# A nanobody against a recombinase catalytic domain

The binder covers a largely nonpolar surface on the resolvase/invertase-type catalytic domain of a protein from Gammaproteobacteria. Helices supply a spread of leucines and isoleucines, and neighbouring loops add a tryptophan and several charged side chains. The binder is a nanobody of 114 residues. All structures and binding outcomes here are computer predictions, not measurements.

Target sequence: MKYGYARETGDHDLALQLSELEADGCQSVITENQKGFRELNGLMTRLDKGDSLVVWRIDKLADSLTELNGRVEELQKVGVNLCSVLEKFDSSKDSGITKAIISQLAELEK

Starting nanobody: QVQLVETGGGLVQPGGSLRLSCTASGFTYSIYLMTWYRQAPGKQRELVAVIMSGGGGSNYTDSVRGRFTISRDNTKNMVYLQMNSLKPEDTAVYYCNVLGNNSWGQGTQVTVSS

The two are predicted to dock like this:
Amino acid sequence: MKYGYARETGDHDLALQLSELEADGCQSVITENQKGFRELNGLMTRLDKGDSLVVWRIDKLADSLTELNGRVEELQKVGVNLCSVLEKFDSSKDSGITKAIISQLAELEK
Amino acid sequence: QVQLVETGGGLVQPGGSLRLSCTASGFTYSIYLMTWYRQAPGKQRELVAVIMSGGGGSNYTDSVRGRFTISRDNTKNMVYLQMNSLKPEDTAVYYCNVLGNNSWGQGTQVTVSS
């Protein structure tokens, strides 16, 4: 199943995120309107192997590179495809190159 | 489609400064992650610095921390690298990139030599 995730971050782009996720063919879009990741954490427990998680821009998944890398690793572990509309990233087509870059960048935060 | 143009390289003495610029075109919206890499002759390309949009901040590899400062202009998808206290070991071709892009610009040469 193809899930979209949209998060209000103060950039005032939630309507744009919803529009872009709908245009990308997301069958269900989960919206984070409160501070934190309550809705994302709930969604993560419902994702199964072969599902896709789509965000408009990759930073909607996390507030740091360390946190982003952790979420990317979790999705890979359960066999969920991660996609980003703006970065044109699709983990089903990426031979681990973008995942490795995110991991490398997260190491700079430590 | 995506174009990366690096400028600002040059020849400087040890202890000198340079400011590199990069334009990332082919995007309608602000890019989340912009990076600088460098490649010295005979070596692999290595990560130098990263900057996130918004409040996510910036980070650096240990060898440049405290000497280099990455910054960005989100309205034009430009990224900068202010390089101070340059050392001969900083000699390299410097490249910018963005997350998700698998092609490189021509880079800009930085040479630190007395």

Numbering is sequential along each chain and follows no antibody scheme. Every substitution is in the binder, and each variant is made from, and compared with, the best design so far.

At the start, the binder's CDR1 places Tyr29 against the target's Leu16, Trp56 and Leu86, Tyr32 against Arg57, Ile58 and Asp59, and Leu33 against Leu65. Binder residues Thr35, Leu47, Val50, Asn59 and Leu99 line the target's helical stretch from Thr98 to Glu109, while CDR2's Met52 also meets target Leu65.

## The three CDR loops

Y29G+L33Y+G100Y is expected to hurt binding. Glycine at 29 gives up the target's Leu16 and Trp56 and only grazes Leu86. The binder's new Tyr33 adds target Ile58 to its Leu65 contact, and its Tyr100 lies against the target's Glu87, Phe89 and Thr98. The pose shifts, and binder Met52 leaves target Leu65. Losing the ring at 29 may outweigh the gains, but the three effects cannot be separated.

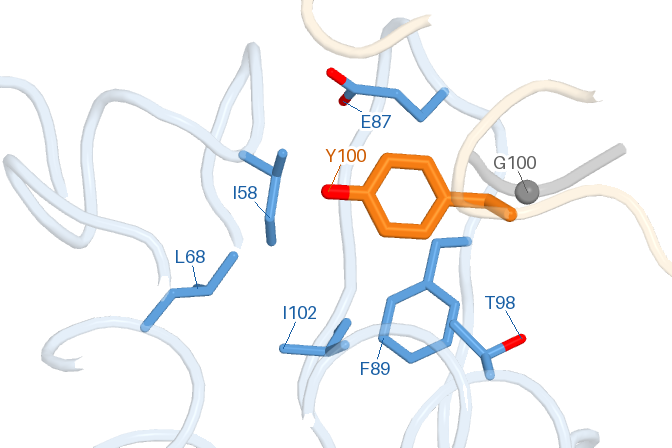
G100Y near the target's Glu87, Phe89 and Thr98, with the old side chain gray, the new one orange and target residues blue. In every panel, a dashed line is a polar contact in that particular model; the text counts only contacts that most of the models share.

S53P is predicted to impair binding severely. The original serine, in CDR2, only brushes the target's Arg57, yet the variant has no reliable pose. Proline restricts the backbone and removes an amide hydrogen, so a distorted loop is a likelier cause than a lost contact.

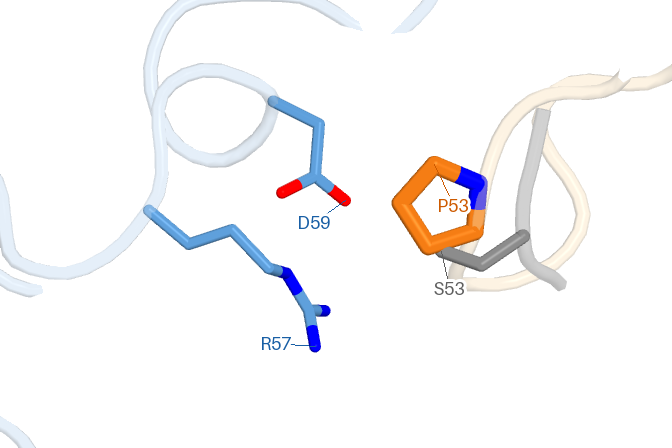
S53P beside the target's Arg57 and Asp59.

Y29W gives a poorer predicted binder. Tryptophan meets the same target residues as tyrosine: Leu16, Trp56 and Leu86. The contacts do not explain the loss, though the larger ring system may fit less comfortably.

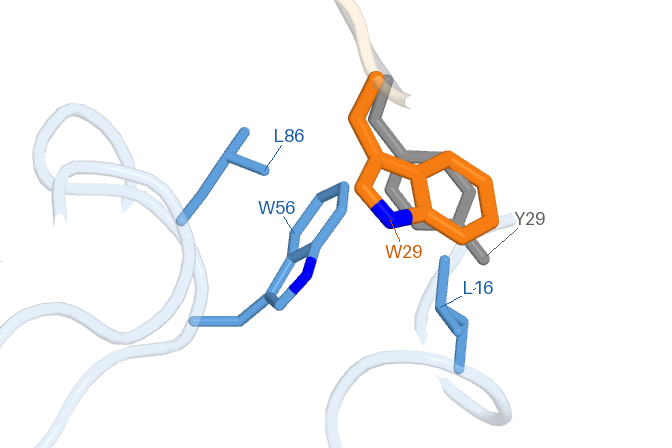
Y29W with the target's Leu16, Trp56 and Leu86.

Y29H+S30Y+L33F is predicted to diminish binding. It puts a smaller, more polar ring at 29, adds bulk where the binder's Ser30 skimmed the target's Arg57 and Leu86, and enlarges the side chain facing target Leu65. No dependable pose emerges, so the new contacts are unknown and no one substitution can be blamed.

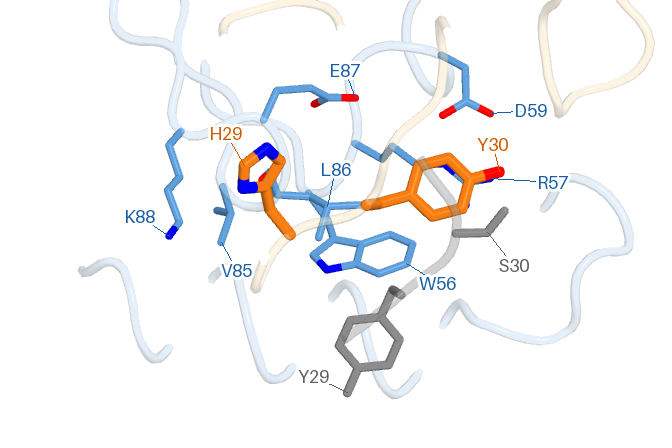
Y29H+S30Y, laid onto the earlier pose, near the target's Trp56, Arg57 and Leu86.

L99P is expected to hurt binding badly. In CDR3, leucine rests on the target's Thr98 and Ile102, while the proline variant cannot be placed with confidence. Proline probably both removes nonpolar reach and disturbs the backbone at the base of the loop.

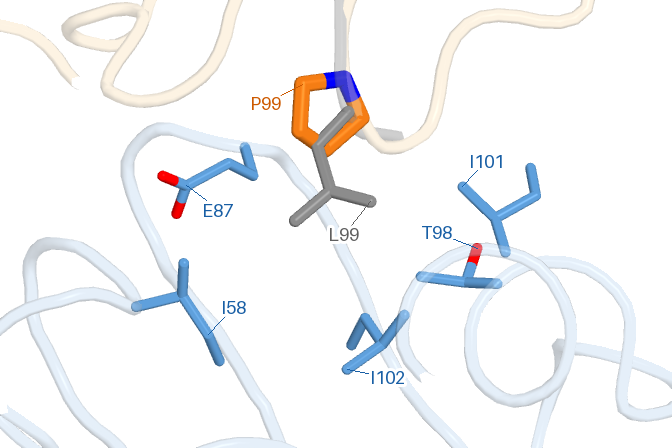
L99P, laid onto the earlier pose, near the target's Thr98, Ile101 and Ile102.

Y32L+G55D+G57L makes a much poorer predicted binder, with no trustworthy pose. It removes the ring that covers the target's Arg57, Ile58 and Asp59. The two CDR2 glycines have no stable contact with the target, but their flexibility could matter to the loop's shape. Either kind of change might be responsible.

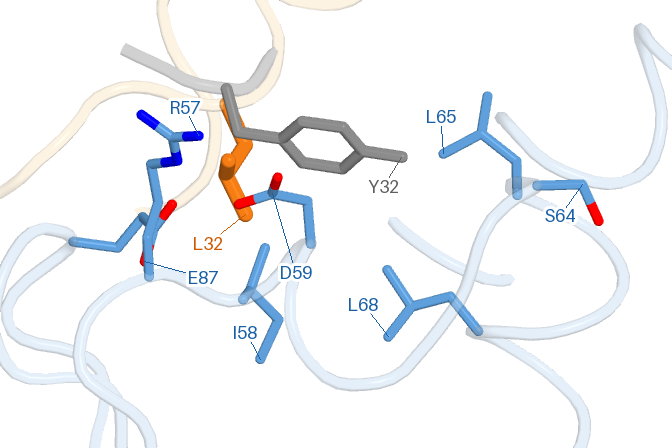
Y32L, laid onto the earlier pose, by the target's Arg57, Ile58 and Asp59.

## The helical face and its borders

N59H is predicted to improve binding. Like asparagine, histidine lies against the target's Leu108 and Glu109, so new partners do not account for the gain. Its flat, polar ring may cover the leucine better while remaining compatible with the glutamate. This variant becomes the best design so far.

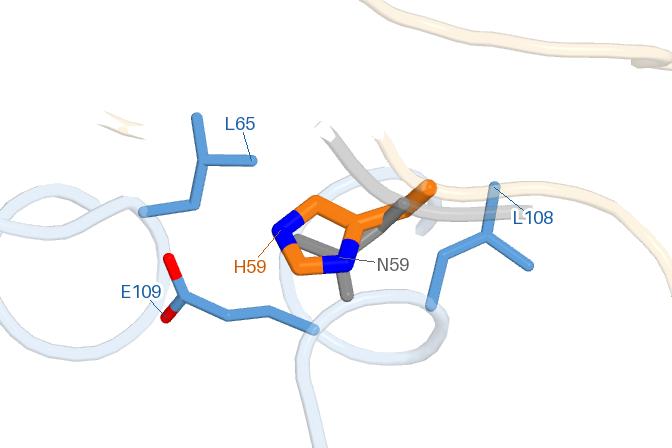
N59H with the target's Leu108, Glu109 and Leu65.

L33R is predicted to diminish binding sharply. Leucine makes a nonpolar contact with the target's Leu65, and with arginine the complex has no reliable pose. A long, charged side chain is probably costly to bury in this greasy spot.

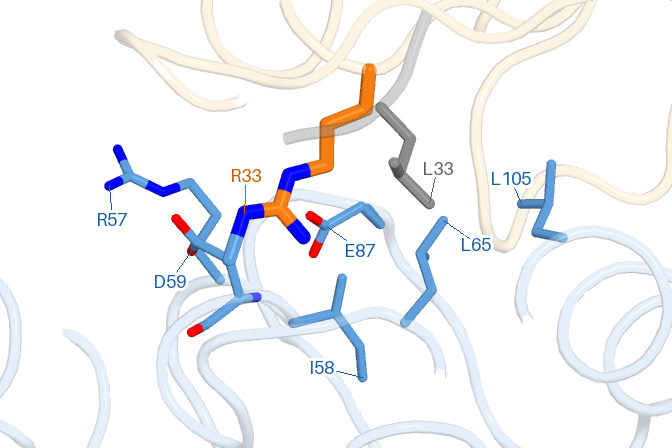
L33R among the target's Ile58, Leu65 and Leu105.

F27Y+Y32F+N102R is expected to help binding. The binder's residue 27 goes from packing against target Leu86 to merely grazing it. Phe32 keeps the tyrosine's contacts with the target's Arg57, Ile58 and Asp59, suggesting that the hydroxyl is dispensable. Binder residue 102 stays peripheral, now brushing the target's Asp94 and Ile97 instead of Ile97 and Thr98. Arginine near aspartate could be favorable, but no salt bridge appears, and the gain belongs to the set. All three substitutions join His59 in the best design so far.

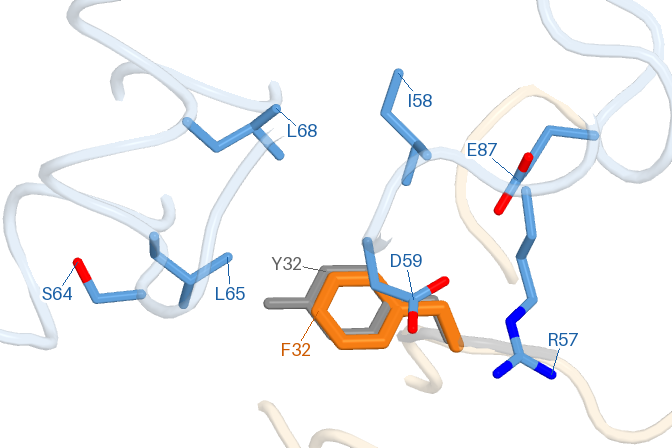
Y32F with the target's Arg57, Ile58 and Asp59.

## Around the target's Trp56 and Arg57

Y29I gives a far poorer predicted binder. Isoleucine makes no lasting contact where tyrosine met the target's Leu16, Trp56 and Leu86. The binder's Phe32 trades the target's Arg57 and Ile58 for Leu86 and Glu87, and the hydrogen bond from the backbone of binder Ser30 to target Arg57 disappears. Tyrosine thus seems to help position its neighbours, which hydrophobicity alone does not achieve.

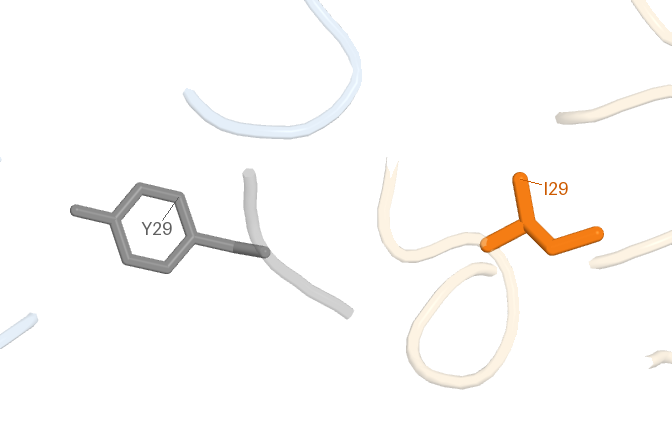
Y29I, with the old binder laid onto the new pose and no target residue near enough to draw.

F32I+T35V+G100L is predicted to impair binding greatly. Isoleucine at 32 retains the target's Arg57 and Asp59 but misses Ile58. Valine at 35 meets target Leu105 as threonine did, and leucine at 100 reaches Glu87, Phe89 and Thr98. Meanwhile, binder Leu99 loses the target's Ile101 and Ile102, and Ser30 loses its backbone hydrogen bond. Bulk at 100 may displace more useful contacts, though its effect is not isolated.

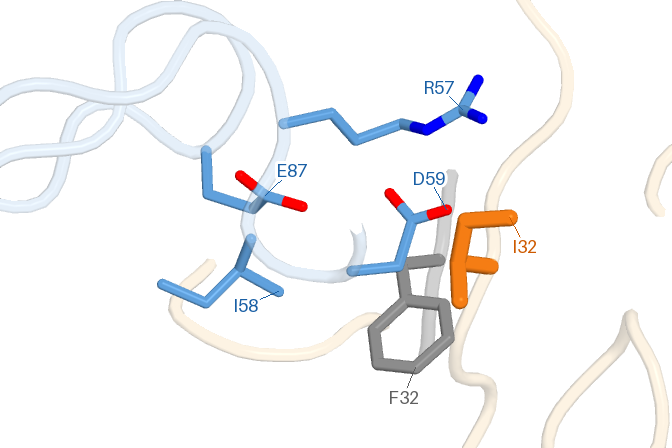
F32I near the target's Arg57, Ile58 and Asp59.

F32R+H59N+R102N is expected to hurt binding substantially. Arginine at 32 forms salt bridges with the target's Asp11 and Asp59, but sits close to the like charge of Arg57 and loses Ile58. The other two substitutions restore starting residues: binder Asn59 hydrogen-bonds to the backbone of target Leu108 but leaves Glu109, and Asn102 remains marginal. Binder Leu33 also parts from target Leu65. The new salt bridges apparently cannot offset the combined losses.

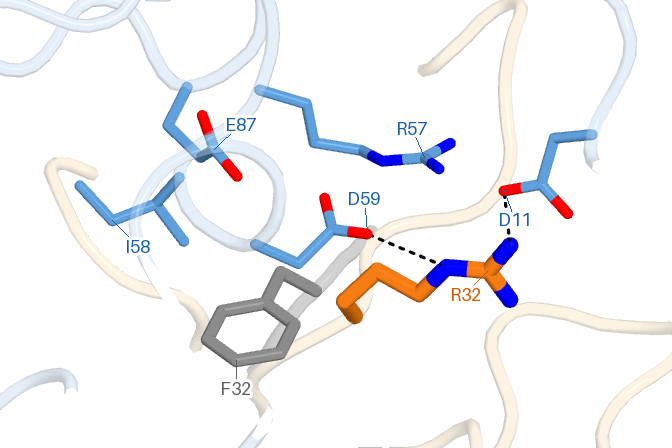
F32R among the target's Asp11, Arg57, Ile58 and Asp59.

## Along CDR1

S30K leaves predicted binding about the same. Lysine preserves the backbone hydrogen bond to the target's Arg57 and adds a salt bridge with Asp11. Such a pair may earn little because both charges are already well served by water. Ser30 stays.

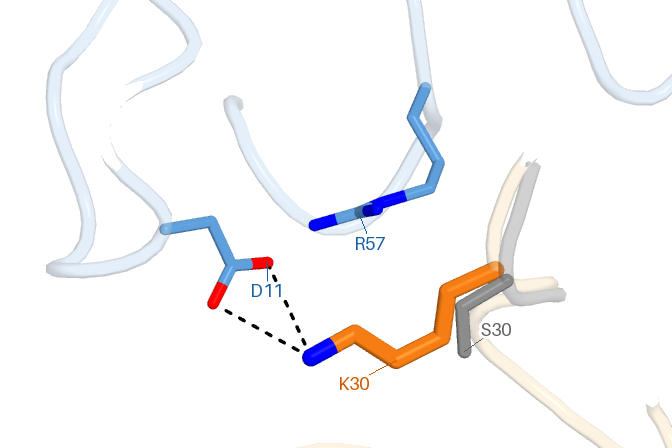
S30K with the target's Asp11 and Arg57.

L33I makes no appreciable difference to predicted binding. Isoleucine keeps the target's Leu65 and also reaches Leu105. The site appears to accept either aliphatic shape, and the design retains leucine.

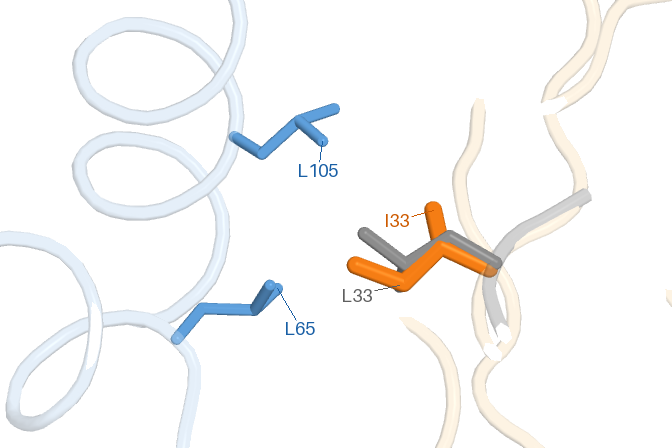
L33I with the target's Leu65 and Leu105.

With Y29P, binding is predicted to diminish steeply. Proline holds none of tyrosine's contacts with the target's Leu16, Trp56 and Leu86. Binder Thr28 now meets Leu86, and Leu33 gains target Leu105, but these seem poor substitutes for the aromatic ring. Proline may also reshape the loop.

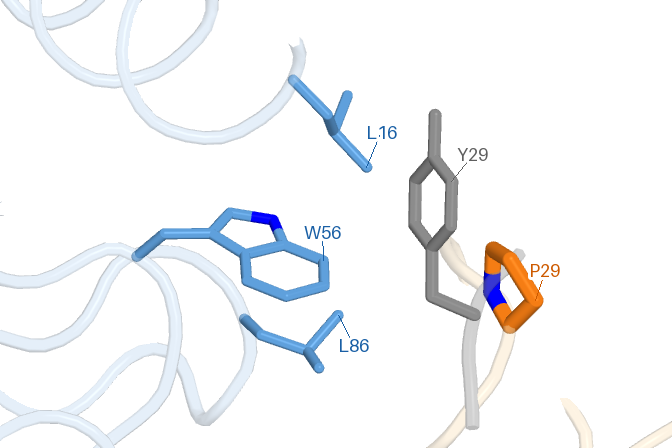
Y29P by the target's Leu16, Trp56 and Leu86.

F32M+L33I+V50G is a much poorer predicted binder. Methionine at 32 keeps the target's Arg57 and Asp59 but not Ile58, isoleucine at 33 still meets Leu65, and glycine at 50 scarcely reaches Leu105, which valine covered. New contacts from the binder's Met52 and His59 do not rescue it. Since L33I alone changes little, suspicion falls on the lost ring, the lost valine or both.

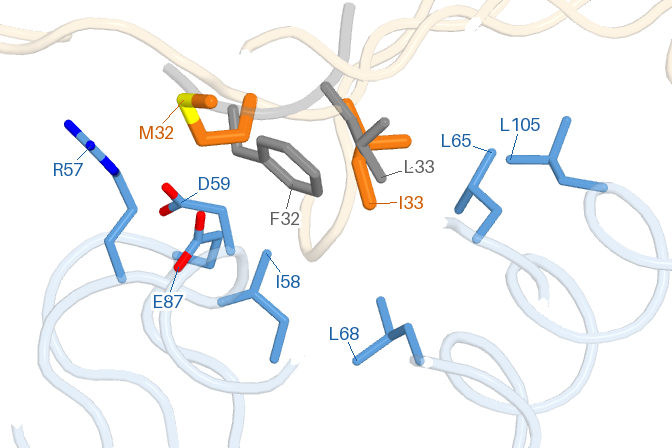
F32M+L33I near the target's Arg57, Ile58, Asp59 and Leu65.

Y29T is predicted to impair binding. Threonine still touches the target's Trp56 but loses Leu16 and Leu86, and binder Leu33 moves from target Leu65 to Leu105. The short side chain probably cannot span the patch. Its remaining contact may explain why the loss is milder than with isoleucine or proline.

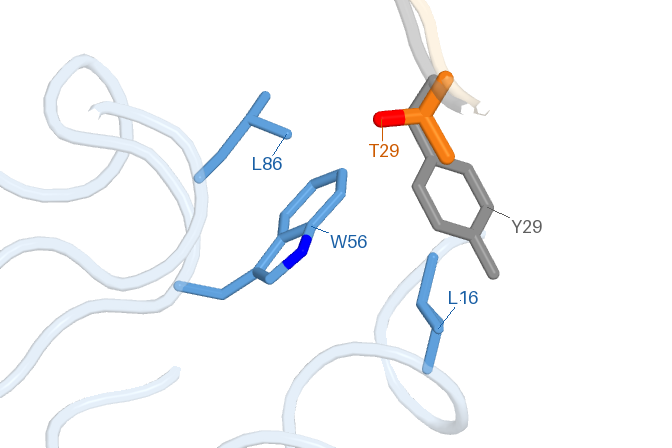
Y29T with the target's Leu16, Trp56 and Leu86.

G26N is expected to hurt binding. Glycine just brushes the target's Lys88, and asparagine has no persistent contact. So small a change in contacts hardly explains the result, but the start of CDR1 may depend on glycine's backbone freedom.

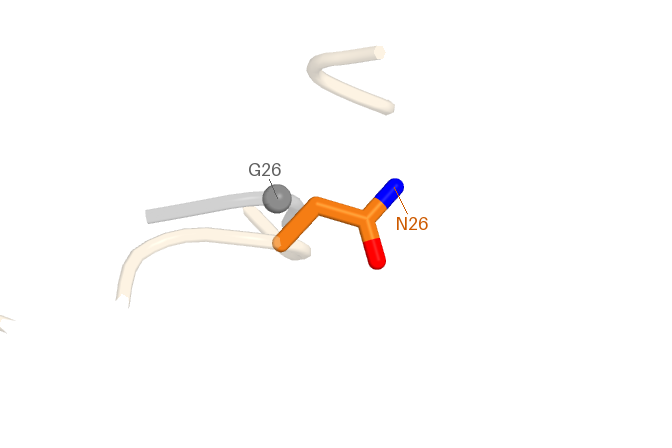
G26N, with no target residue close enough to draw.

## The assembled interface

The best design overall carries F27Y+Y32F+N59H+N102R. It is a far better predicted binder than the starting nanobody, and its interface is modelled with confidence.

Final nanobody: QVQLVETGGGLVQPGGSLRLSCTASGYTYSIFLMTWYRQAPGKQRELVAVIMSGGGGSHYTDSVRGRFTISRDNTKNMVYLQMNSLKPEDTAVYYCNVLGNRSWGQGTQVTVSS

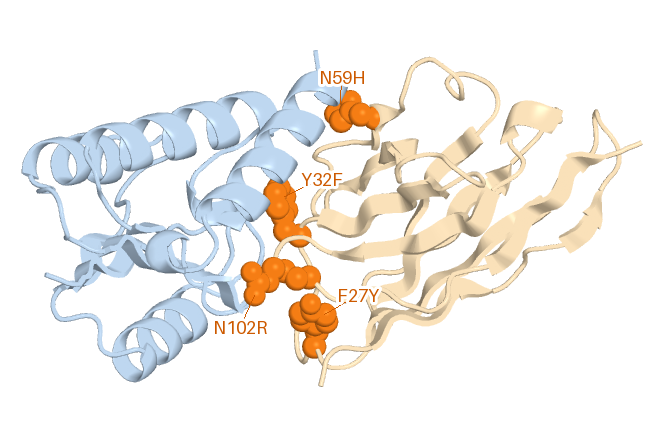
The whole final complex, with the target pale blue, the binder pale orange and side chains that differ from the start as orange spheres.

## What this target wants from a binder

The predictions favor two aromatic anchors in CDR1. Tyr29 spans the target's Leu16, Trp56 and Leu86, and no replacement tried matches it, even tryptophan. At binder position 32, phenylalanine or tyrosine covers the target's Arg57, Ile58 and Asp59. Every variant without a ring there fares much worse, although each carries other substitutions too. Between the anchors, serine and lysine at 30 both preserve a backbone hydrogen bond to target Arg57.

Against the helices, the predictions favor mostly nonpolar side chains: leucine or isoleucine at 33 for the target's Leu65, and leucine at 99 for Ile58, Thr98, Ile101 and Ile102. The binder's Thr35, Leu47 and Val50 cover target Leu105, and Met52 adds to the contact with Leu65. Beside the target's Leu108 and Glu109, histidine is preferred to asparagine at binder position 59. Tyr27 and Arg102 are peripheral, and their individual worth is unresolved.

The predictions argue against proline at binder positions 29, 53 and 99, arginine at 33 and asparagine at 26. Neither variant with a bulky residue at 100 does well, and added salt bridges near the target's Asp11 bring no evident gain. Extra contacts seem to matter less than keeping the aromatic anchors and the nonpolar packing in place.